# Recognition of the RQC P-site tRNA stabilizing factor by an antibody Fv

The target is the RQC P-site tRNA stabilizing factor from Bacillota, a protein of bacterial ribosome-associated quality control.

Target sequence, possibly a single domain: MRVDKFLKVSRLIKRRTLAKEICDSGRVEVNGRVAKAGTEVNVGDTLVIRFGQRILTVRIDQIVEQIRKENVLELYTVLQDEKRRSSREDSDEEDEDDLDD

Starting Fv: VH: EVQLVESGGALVQPGRSLRLSCAASGFTFSNISMHWVRQAPGKGLEWVSGISPSGLGTGYADSVKGRFTISRDNAKNSLYLQVNSLRAEDTALYYCVKDHPDVKNSKGINGRLDYWGQGTLVTVSS VL: DIVMTQFPLSLPVTPGEPASISCRSSQSLRVSNGINFLDWYLQKPGQSPQLLIYLASNRASGVPDRFSGSGSGTDFTLKISRVEAEDVGVYYCMQSLRWPTFGQGTRLEIK

Co-folded model of the target and the binder:
């Protein structure tokens, strides 16, 4: 599955077009390598996703074409959720709703 | 206290099957990925298989793909490995291993494969 | 697959002397937030493996401070500042960037 599609299906990124932009801007890594929107992902892969000052590291647990919103947490395990800046920047990131938090 | 207790290892002839089991306690089993790692006598460690918390995501080493099936029963806190079409090279001590994926507290990530059972011995001999 | 290569494979040491074990991966284990997905395990004679060092440099709970890990990317080192008799066993590095793979092991022995 393409990483941009996985980010959309898992609701880690709200819109497919935003997932593509974030990948192509170098903010997504698959297994330690910067990914493009079309990079393939598999179960067991590690993703690093940068949301401004927030860095989310996940392991892919399941790949499906569709899933109900209430079940998206079955698709990945959070390995680290790191905030690099003050609470102000954390608040600003949480208020920008193109990310599916 | 984390405890992992394997069972089901036996002496069997080539081509036979076994079902390995692991009883888990001391953590929320349904939130945690699990693994099987084996060690042939006098040899190093070999990762065999892994399974996601839901049981729907699985992975296998190439040496066992198509012959082994990992599964879990979250209601029974149990991990399983169905080992089919056994070969002499499958002779090993099989470890049940806990992954550590939890970042709920802000202390950061920990290493994976943090707790290991005592292992169950599978011997494949003609 | 990510291949992990350890050296030396056998390491005889006099008690009280330092020891150093190297591990190399076939691709970088470092992600952009600075995390290196490399762990070290010790298997003492007759025992299950136990986690020693995680994420290249962090000591697991209960591990003596004479053990230290360092390195980044593809090259990692485990050091024991003064080897004790209880440190005898086989040391493994493992990548956890994806489905785990182990190095071949380094047998530490008292000479």
């Amino acid at each position: 599955m393409r990483v941009d599609k996985f980010l959309k299906v898992s609701r880690l990124i709200k819109r497919r077009t935003l997932a593509k932009e974030i990948c192509d801007s170098g903010r997504v890594e698959v297994n330690g390598r910067v990914a493009k929107a079309g990079t393939e992902v598999n179960v067991g892969d590690t993703l690093v996703i940068r949301f401004g000052q927030r860095i989310l590291t996940v392991r892919i647990d399941q790949i499906v074409e569709q899933i109900r919103k209430e079940n998206v947490l079955e698709l990945y395990t959070v390995l680290q959720d790191e905030k690099r800046r003050s609470s102000r920047e954390d608040s600003d990131e949480e208020d920008e709703d193109d990310l599916d938090d | 206290e984390v405890q992992l207790v394997e069972s089901g290892g036996a002496l069997v002839q080539p081509g036979r099957s076994l079902r390995l089991s692991c009883a888990a306690s001391g953590f929320t089993f349904s939130n945690i990925s699990m693994h099987w790692v084996r060690q042939a006598p006098g040899k190093g460690l070999e990762w065999v298989s892994g399974i996601s918390p839901s049981g729907l995501g699985t992975g296998y080493a190439d040496s066992v793909k198509g012959r082994f099936t990992i599964s879990r029963d979250n209601a029974k806190n149990s991990l399983y490995l169905q080992v089919n079409s056994l070969r002499a090279e499958d002779t090993a001590l099989y470890y049940c291993v806990k992954d550590h994926p939890d970042v709920k507290n802000s202390k950061g990530i920990n290493g994976r494969l943090d707790y290991w059972g005592q292992g169950t011995l599978v011997t494949v001999s003609s | 697959d990510i291949v992990m290569t350890q050296f030396p494979l056998s390491l005889p040491v006099t008690p009280g002397e330092p020891a150093s074990i190297s591990c190399r991966s076939s691709q970088s284990l470092r992600v952009s937030n600075g995390i290196n997905f490399l762990d070290w395990y010790l298997q003492k004679p007759g025992q299950s493996p136990q986690l020693l060092i995680y994420l290249a440099s962090n000591r697991a709970s209960g591990v003596p401070d004479r053990f230290s890990g360092s390195g980044s990317g593809t090259d990692f080192t485990l050091k024991i500042s003064r080897v004790e008799a209880e440190d005898v066993g086989v040391y493994y590095c493992m990548q956890s960037l994806r489905w785990p793979t182990f190095g071949q092991g380094t047998r530490l022995e008292i000479k």

The site lies mainly on the target's strands, where hydrophobic Val48 and Leu79 accompany polar Thr46 and charged Glu29 and Arg59. Loop residues such as Val43 and Asp61 adjoin them.

Binder residues are marked heavy or light; unmarked residues belong to the target. Numbering is sequential along each chain. All structures and binding outcomes here are computed, not measured. Each step modifies the best design so far, called the reference.

## Step 1: light N33F and W99P

Light Asn33 in CDR-L1 touches Ile55 and hydrogen-bonds to Thr57. Light Trp99 in CDR-L3 lies against Val43 and Gly44, bonding to the Val43 backbone.

Versus the reference, this variant is probably much the weaker binder. It cannot be placed reliably on the target. Neither new side chain can donate a hydrogen bond, which may contribute.

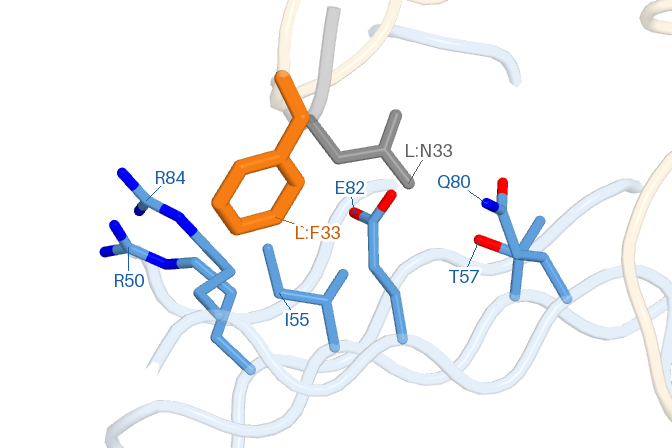
Light N33F overlaid on the earlier pose near Ile55 and Thr57, with the old side chain gray, the new one orange and target residues blue. Each close-up shows one of several predicted models, with close polar atoms joined by dashes; the text counts only contacts that most of the models share.

## Step 2: heavy G57P and D99R, light L97S

Heavy Gly57 in CDR-H2 grazes Val43 and Asp61, and heavy Asp99 in CDR-H3 forms a salt bridge with Arg59. Light Leu97 in CDR-L3 contacts Asn31 and Thr46, with a backbone hydrogen bond to the latter.

Relative to the reference, the combination probably binds far worse. No dependable arrangement emerges. Repulsion from Arg59, lost leucine packing and a loop constrained by proline are all plausible causes.

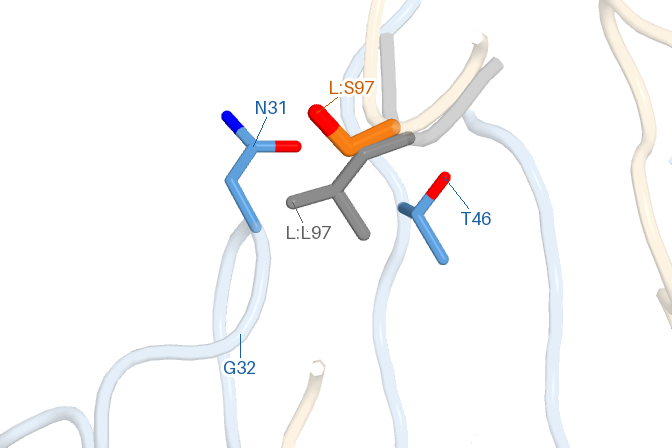
Light L97S overlaid on the earlier pose, with Asn31, Gly32 and Thr46.

## Step 3: heavy S52V, light S32T and F37I

Heavy Ser52 in CDR-H2 touches Asp61. In CDR-L1, light Ser32 hydrogen-bonds to Glu29 through backbone and side chain, while light Phe37 rests against Thr46 and Leu79.

This binder is predicted to bind much more weakly than the reference. Its position is uncertain. Each replacement branches close to the backbone and might fit poorly, but their effects cannot be separated.

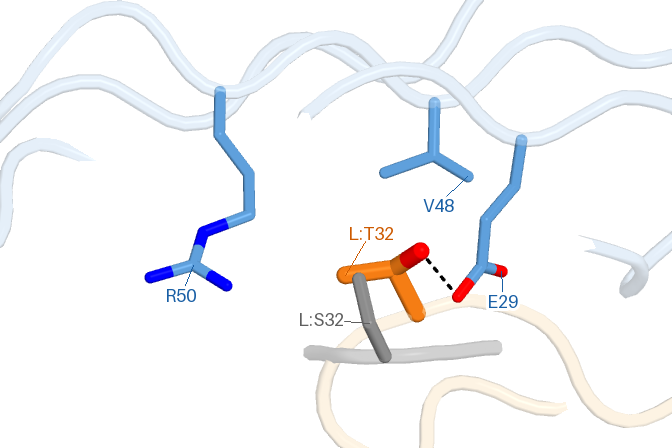
Light S32T with Glu29, Val48 and Arg50.

## Step 4: light I35L and W99P

Light Ile35 in CDR-L1 contacts Gln80, and light Trp99 covers Val43 and Gly44.

The prediction is reduced binding. Light Leu35 still meets Gln80, to which light Asn33 gains a hydrogen bond. Light Pro99 retains Gly44 but loses Val43. Proline's restriction of the loop may be responsible, although the leucine could share the blame.

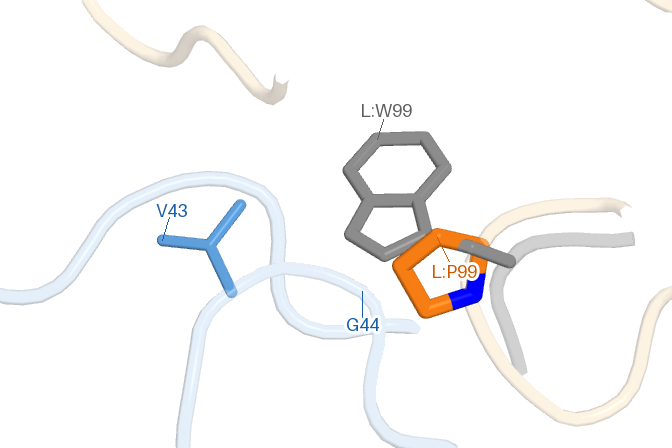
Light W99P with Val43 and Gly44.

## Step 5: light Q27L and F37M

In CDR-L1, light Gln27 hydrogen-bonds to the Asn31 backbone, and light Phe37 lies against Thr46 and Leu79.

Against the reference, the variant is probably a far weaker binder. Its contacts cannot be assigned with confidence. Leucine lacks the bonding amide, and flexible methionine may be a poor replacement for a flat ring.

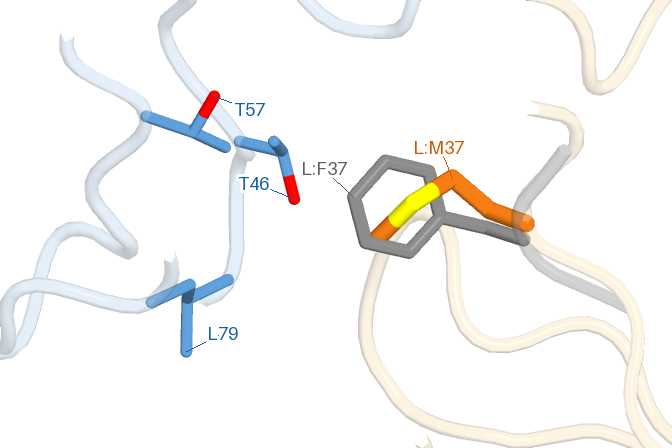
Light F37M with Thr46, Thr57 and Leu79.

## Step 6: heavy D99S, light S32K and R98P

Heavy Asp99 pairs with Arg59, light Ser32 bonds to Glu29, and light Arg98 in CDR-L3 touches Asn31.

Compared with the reference, this design probably binds much worse. The complex is poorly defined. Although lysine complements Glu29 in charge, it may be too long to reproduce serine's bonding geometry. The removed acid or added proline could also matter.

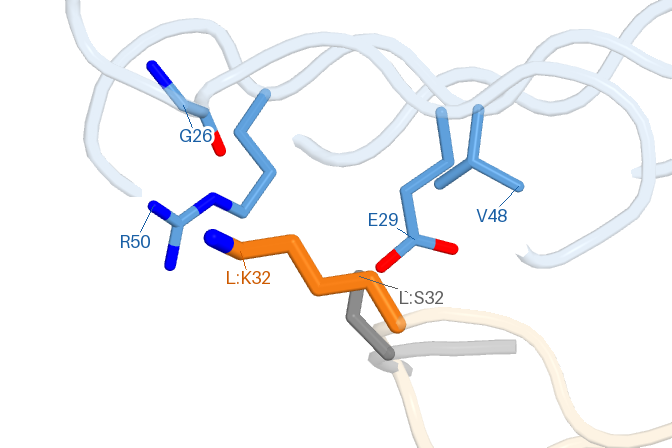
Light S32K overlaid on the earlier pose near Glu29, Val48 and Arg50.

## Step 7: heavy I109V and R112A

In CDR-H3, heavy Ile109 contacts Leu79 and Gln80, while heavy Arg112 lies against Arg59 despite their like charges.

This binder is expected to bind more weakly than the reference. Heavy Val109 only brushes Leu79, and heavy Ala112 makes no lasting contact. Heavy Asn110 now meets Leu79, while light Arg98 leaves Asn31. Lost packing seems to outweigh any relief from repulsion. The starting Fv remains the reference.

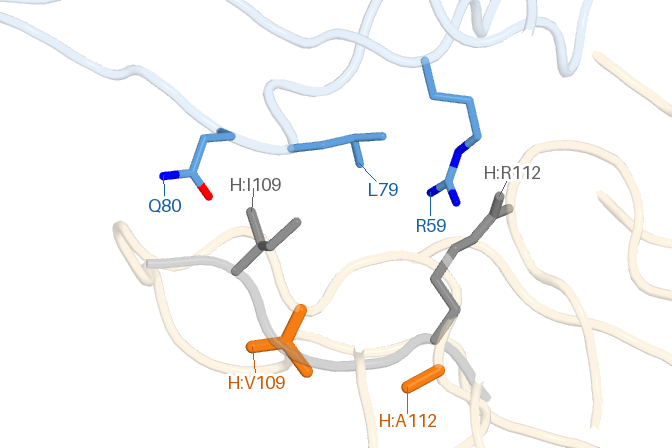
Heavy I109V and R112A with Arg59, Leu79 and Gln80.

## Step 8: heavy K107R and N110K

Neither heavy Lys107 nor heavy Asn110, both in CDR-H3, touches the target consistently.

The prediction is enhanced binding, and both substitutions enter the reference. The new residues likewise make no persistent contact, so direct interactions do not explain the gain.

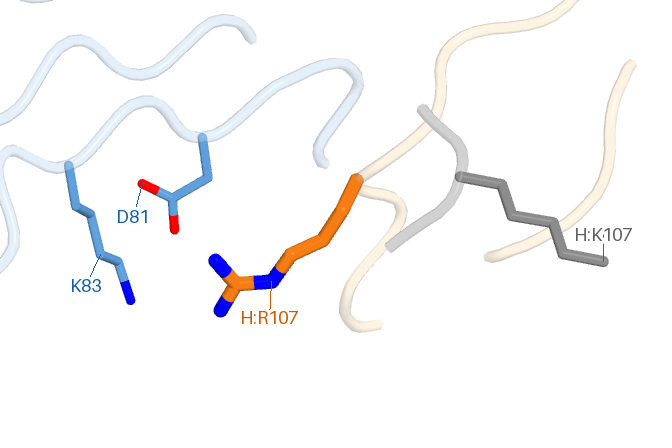
Heavy K107R with Asp81 and Lys83, the old binder overlaid on the new pose.

## Step 9: heavy G111F, light W99L

Heavy Gly111 in CDR-H3 has no regular target partner. Light Trp99 contacts Gly44 and hydrogen-bonds to the Val43 backbone.

Versus the reference, the variant is probably the stronger binder, and both substitutions are carried forward. The Fv shifts, with heavy Phe111 settling against Gly44 and Arg59 and light Leu99 only skimming Val43 and Gly44. Heavy Ile109 exchanges Leu79 for Arg59 and Asp61, making a backbone hydrogen bond to Asp61. Heavy Ser52 loosens from Asp61, and the heavy Asp99 salt bridge disappears.

The smaller leucine may make room for the new ring, though neither substitution is tested alone. Both the salt bridge and the tryptophan bond appear dispensable in this arrangement.

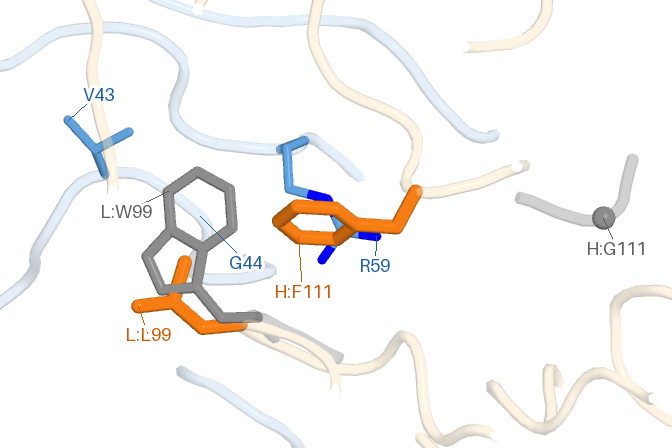
Light W99L and heavy G111F with Val43, Gly44 and Arg59.

## Step 10: light N33R and L99I

Light Asn33 now hydrogen-bonds to Thr57 and Glu82, while light Leu99 grazes Val43 and Gly44.

Relative to the reference, this pair probably binds far worse. No reliable placement is found. Exchanging a compact amide for a long cation is the more drastic change and the likelier cause, even with acidic Glu82 nearby.

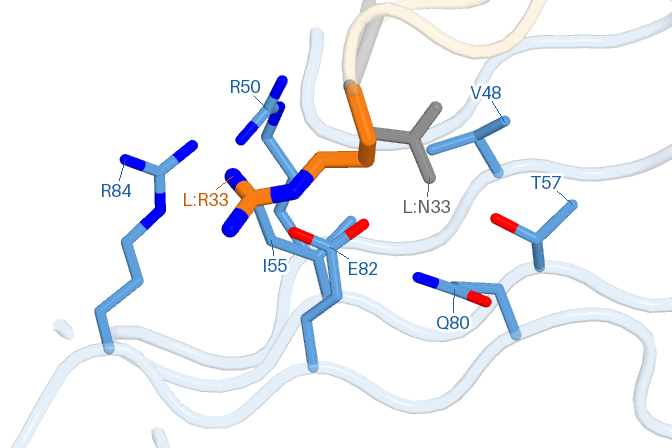
Light N33R overlaid on the earlier pose near Arg50, Thr57, Glu82 and Arg84.

## Step 11: heavy S52R and V103P, light R98K

Heavy Ser52 just reaches Asp61, heavy Val103 in CDR-H3 now lacks a stable contact, and light Arg98 touches Asn31.

This binder is computed to bind much more weakly than the reference. Yet heavy Arg52 forms salt bridges with Asp61 and Glu74 and hydrogen-bonds to Thr77 and the Leu73 and Tyr76 backbones. Meanwhile the Fv shifts: heavy Ser106 loses its bond to the Val78 backbone, heavy Ile109 loses its Arg59 contact and Asp61 bond, and light Lys98 makes only glancing contacts. Proline may reshape CDR-H3 at a cost exceeding the gains.

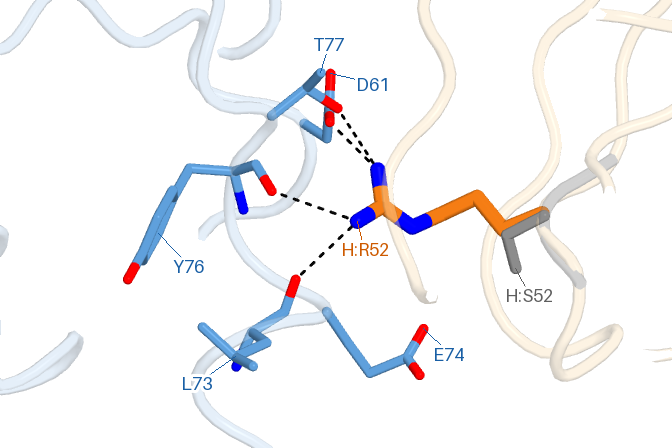
Heavy S52R near Asp61, Glu74 and Thr77, the old binder overlaid on the new pose.

## Step 12: heavy S33A and S52R, light R98K

Heavy Ser33 in CDR-H1, originally bonded to Arg59, has no steady partner in the reference. Heavy Ser52 brushes Asp61, and light Arg98 meets Asn31.

The prediction is enhanced binding, and all three substitutions join the reference. Heavy Arg52 bridges Asp61 and Glu74, hydrogen-bonding to Thr77 and the backbones of Leu73, Glu74 and Tyr76. Heavy Ser54 and heavy Leu56 also engage Glu74. Light Lys98 retains Asn31 and heavy Ala33 has no lasting contact, while CDR-H3 gives up some backbone bonds and its Gly44 contact.

Arginine suits this cluster of acids and carbonyl oxygens and plausibly drives the gain. Step 11 differs only in having heavy V103P instead of S33A, suggesting that the proline harms, the alanine helps, or both.

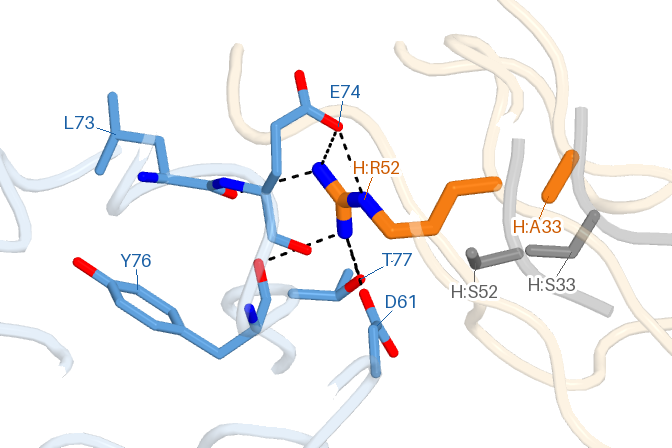
Heavy S52R and S33A with Asp61, Leu73, Glu74, Tyr76 and Thr77.

## Step 13: light F37Y and S96E

Light Phe37 rests on Thr46 and Leu79, and light Ser96 in CDR-L3 makes a backbone hydrogen bond to Arg59.

Against the reference, the variant is probably much the weaker binder. Its binding geometry is unresolved. Burying the added hydroxyl or the larger, charged glutamate may cost more than attraction to Arg59 could repay.

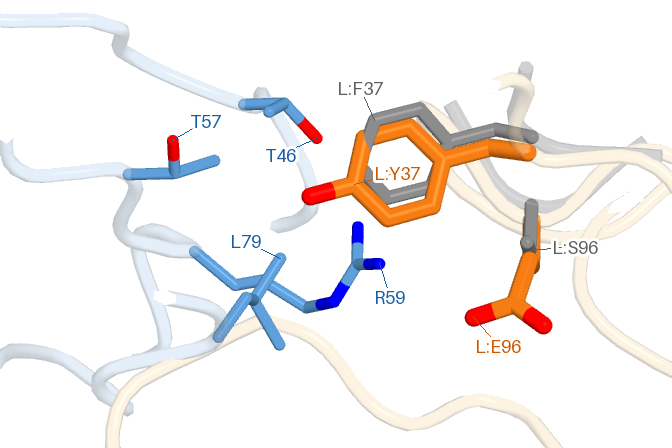
Light F37Y and S96E overlaid on the earlier pose near Thr46, Arg59 and Leu79.

## Step 14: heavy R52S, R107K and F111G

These substitutions restore starting residues. Heavy Arg52 holds Asp61 and Glu74, heavy Arg107 grazes Thr77, and heavy Phe111 lies against Arg59.

Compared with the reference, the variant probably binds far worse. Heavy Ser52 retains only contact with Asp61, heavy Lys107 approaches like-charged Lys83, and heavy Gly111 scarcely reaches Arg59 and Leu79. The Fv shifts, recovering the heavy Asp99 salt bridge but losing heavy Ile109's bonds to Arg59 and Thr77. The replaced residues appear important as a group.

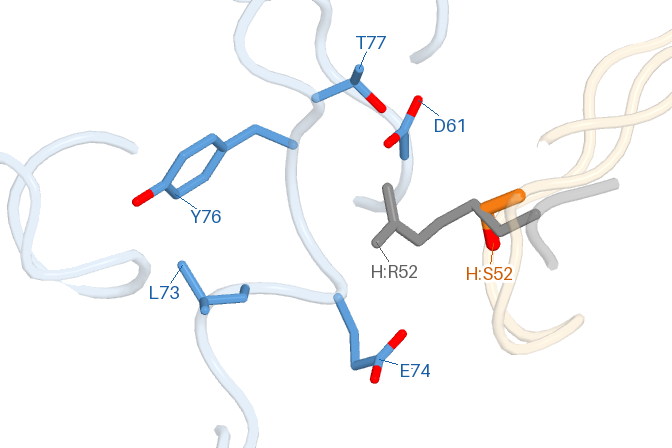
Heavy R52S near Asp61, Glu74 and Thr77.

## Step 15: heavy L56R and F111D, light V31Y

Heavy Leu56 in CDR-H2 contacts Glu74, heavy Phe111 contacts Arg59, and light Val31 in CDR-L1 meets Val48.

This binder is predicted to bind much more weakly than the reference. No trustworthy complex results, although both new charges complement nearby target residues. They may not make up for lost nonpolar packing, and tyrosine may crowd Val48.

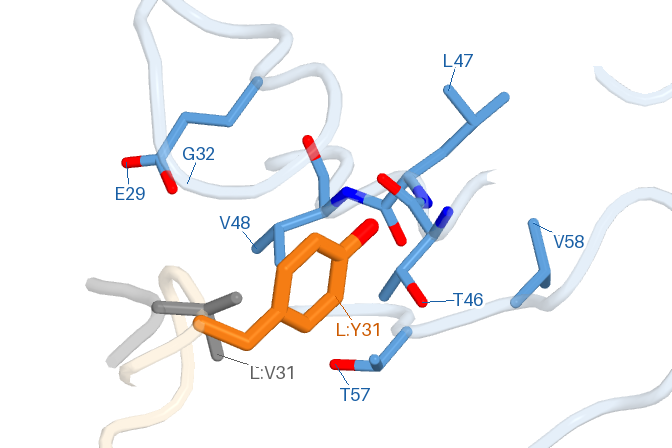
Light V31Y overlaid on the earlier pose near Glu29, Thr46 and Val48.

## Step 16: heavy S106D, light L99I

Heavy Ser106 in CDR-H3 hydrogen-bonds to the Val78 backbone, and light Leu99 sits against Gly44.

The prediction is essentially unchanged binding, so the reference stands. Heavy Asp106 preserves the bond and contacts Thr77 and Val78, while light Ile99 retains Gly44. This tolerance of isoleucine points toward light N33R as the problem in step 10, albeit in a different background.

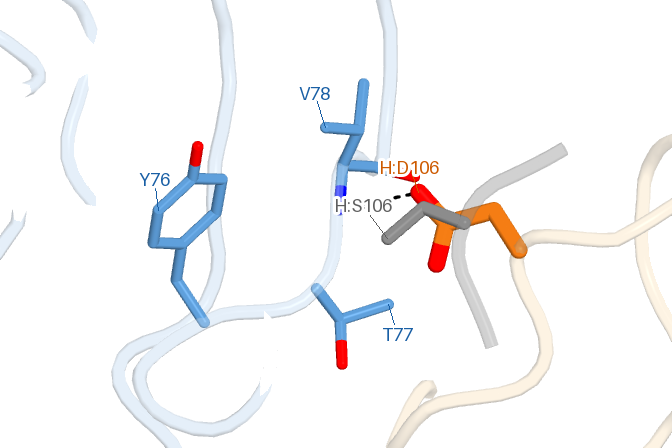
Heavy S106D with Tyr76, Thr77 and Val78.

## The resulting design and the target's preferences

The best design comes from step 12 and is predicted to bind far better than the starting Fv, with a confidently modelled interface. It carries heavy S33A, S52R, K107R, N110K and G111F, and light R98K and W99L.

Final Fv: VH: EVQLVESGGALVQPGRSLRLSCAASGFTFSNIAMHWVRQAPGKGLEWVSGIRPSGLGTGYADSVKGRFTISRDNAKNSLYLQVNSLRAEDTALYYCVKDHPDVKNSRGIKFRLDYWGQGTLVTVSS VL: DIVMTQFPLSLPVTPGEPASISCRSSQSLRVSNGINFLDWYLQKPGQSPQLLIYLASNRASGVPDRFSGSGSGTDFTLKISRVEAEDVGVYYCMQSLKLPTFGQGTRLEIK

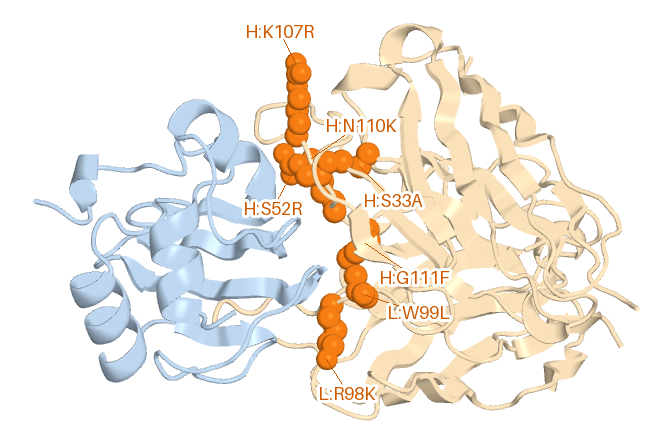
The final complex, with the target pale blue, the binder pale orange and side chains that differ from the start as orange spheres.

On the heavy chain, the predictions favor arginine at 52, facing Asp61, Glu74 and nearby backbone oxygens. In CDR-H3 they favor substantial packing surfaces: heavy Ile109 and Phe111 against Arg59, and heavy Lys110 along Thr77 and Leu79.

On the light chain, they favor small hydrogen-bonding residues at 32 and 33, serving Glu29, Thr57 and Glu82. Nonpolar light Val31, Phe37 and Leu97 cover the patch formed by Val48, Thr46 and Leu79. Light 99 accepts leucine or isoleucine, and heavy 106 serine or aspartate.

Because substitutions were always combined, individual preferences remain inferences. The predictions generally disfavor new loop prolines, bulky residues at light 31 to 33, replacing light Phe37, and trading established packing or hydrogen bonds for charge complementarity alone.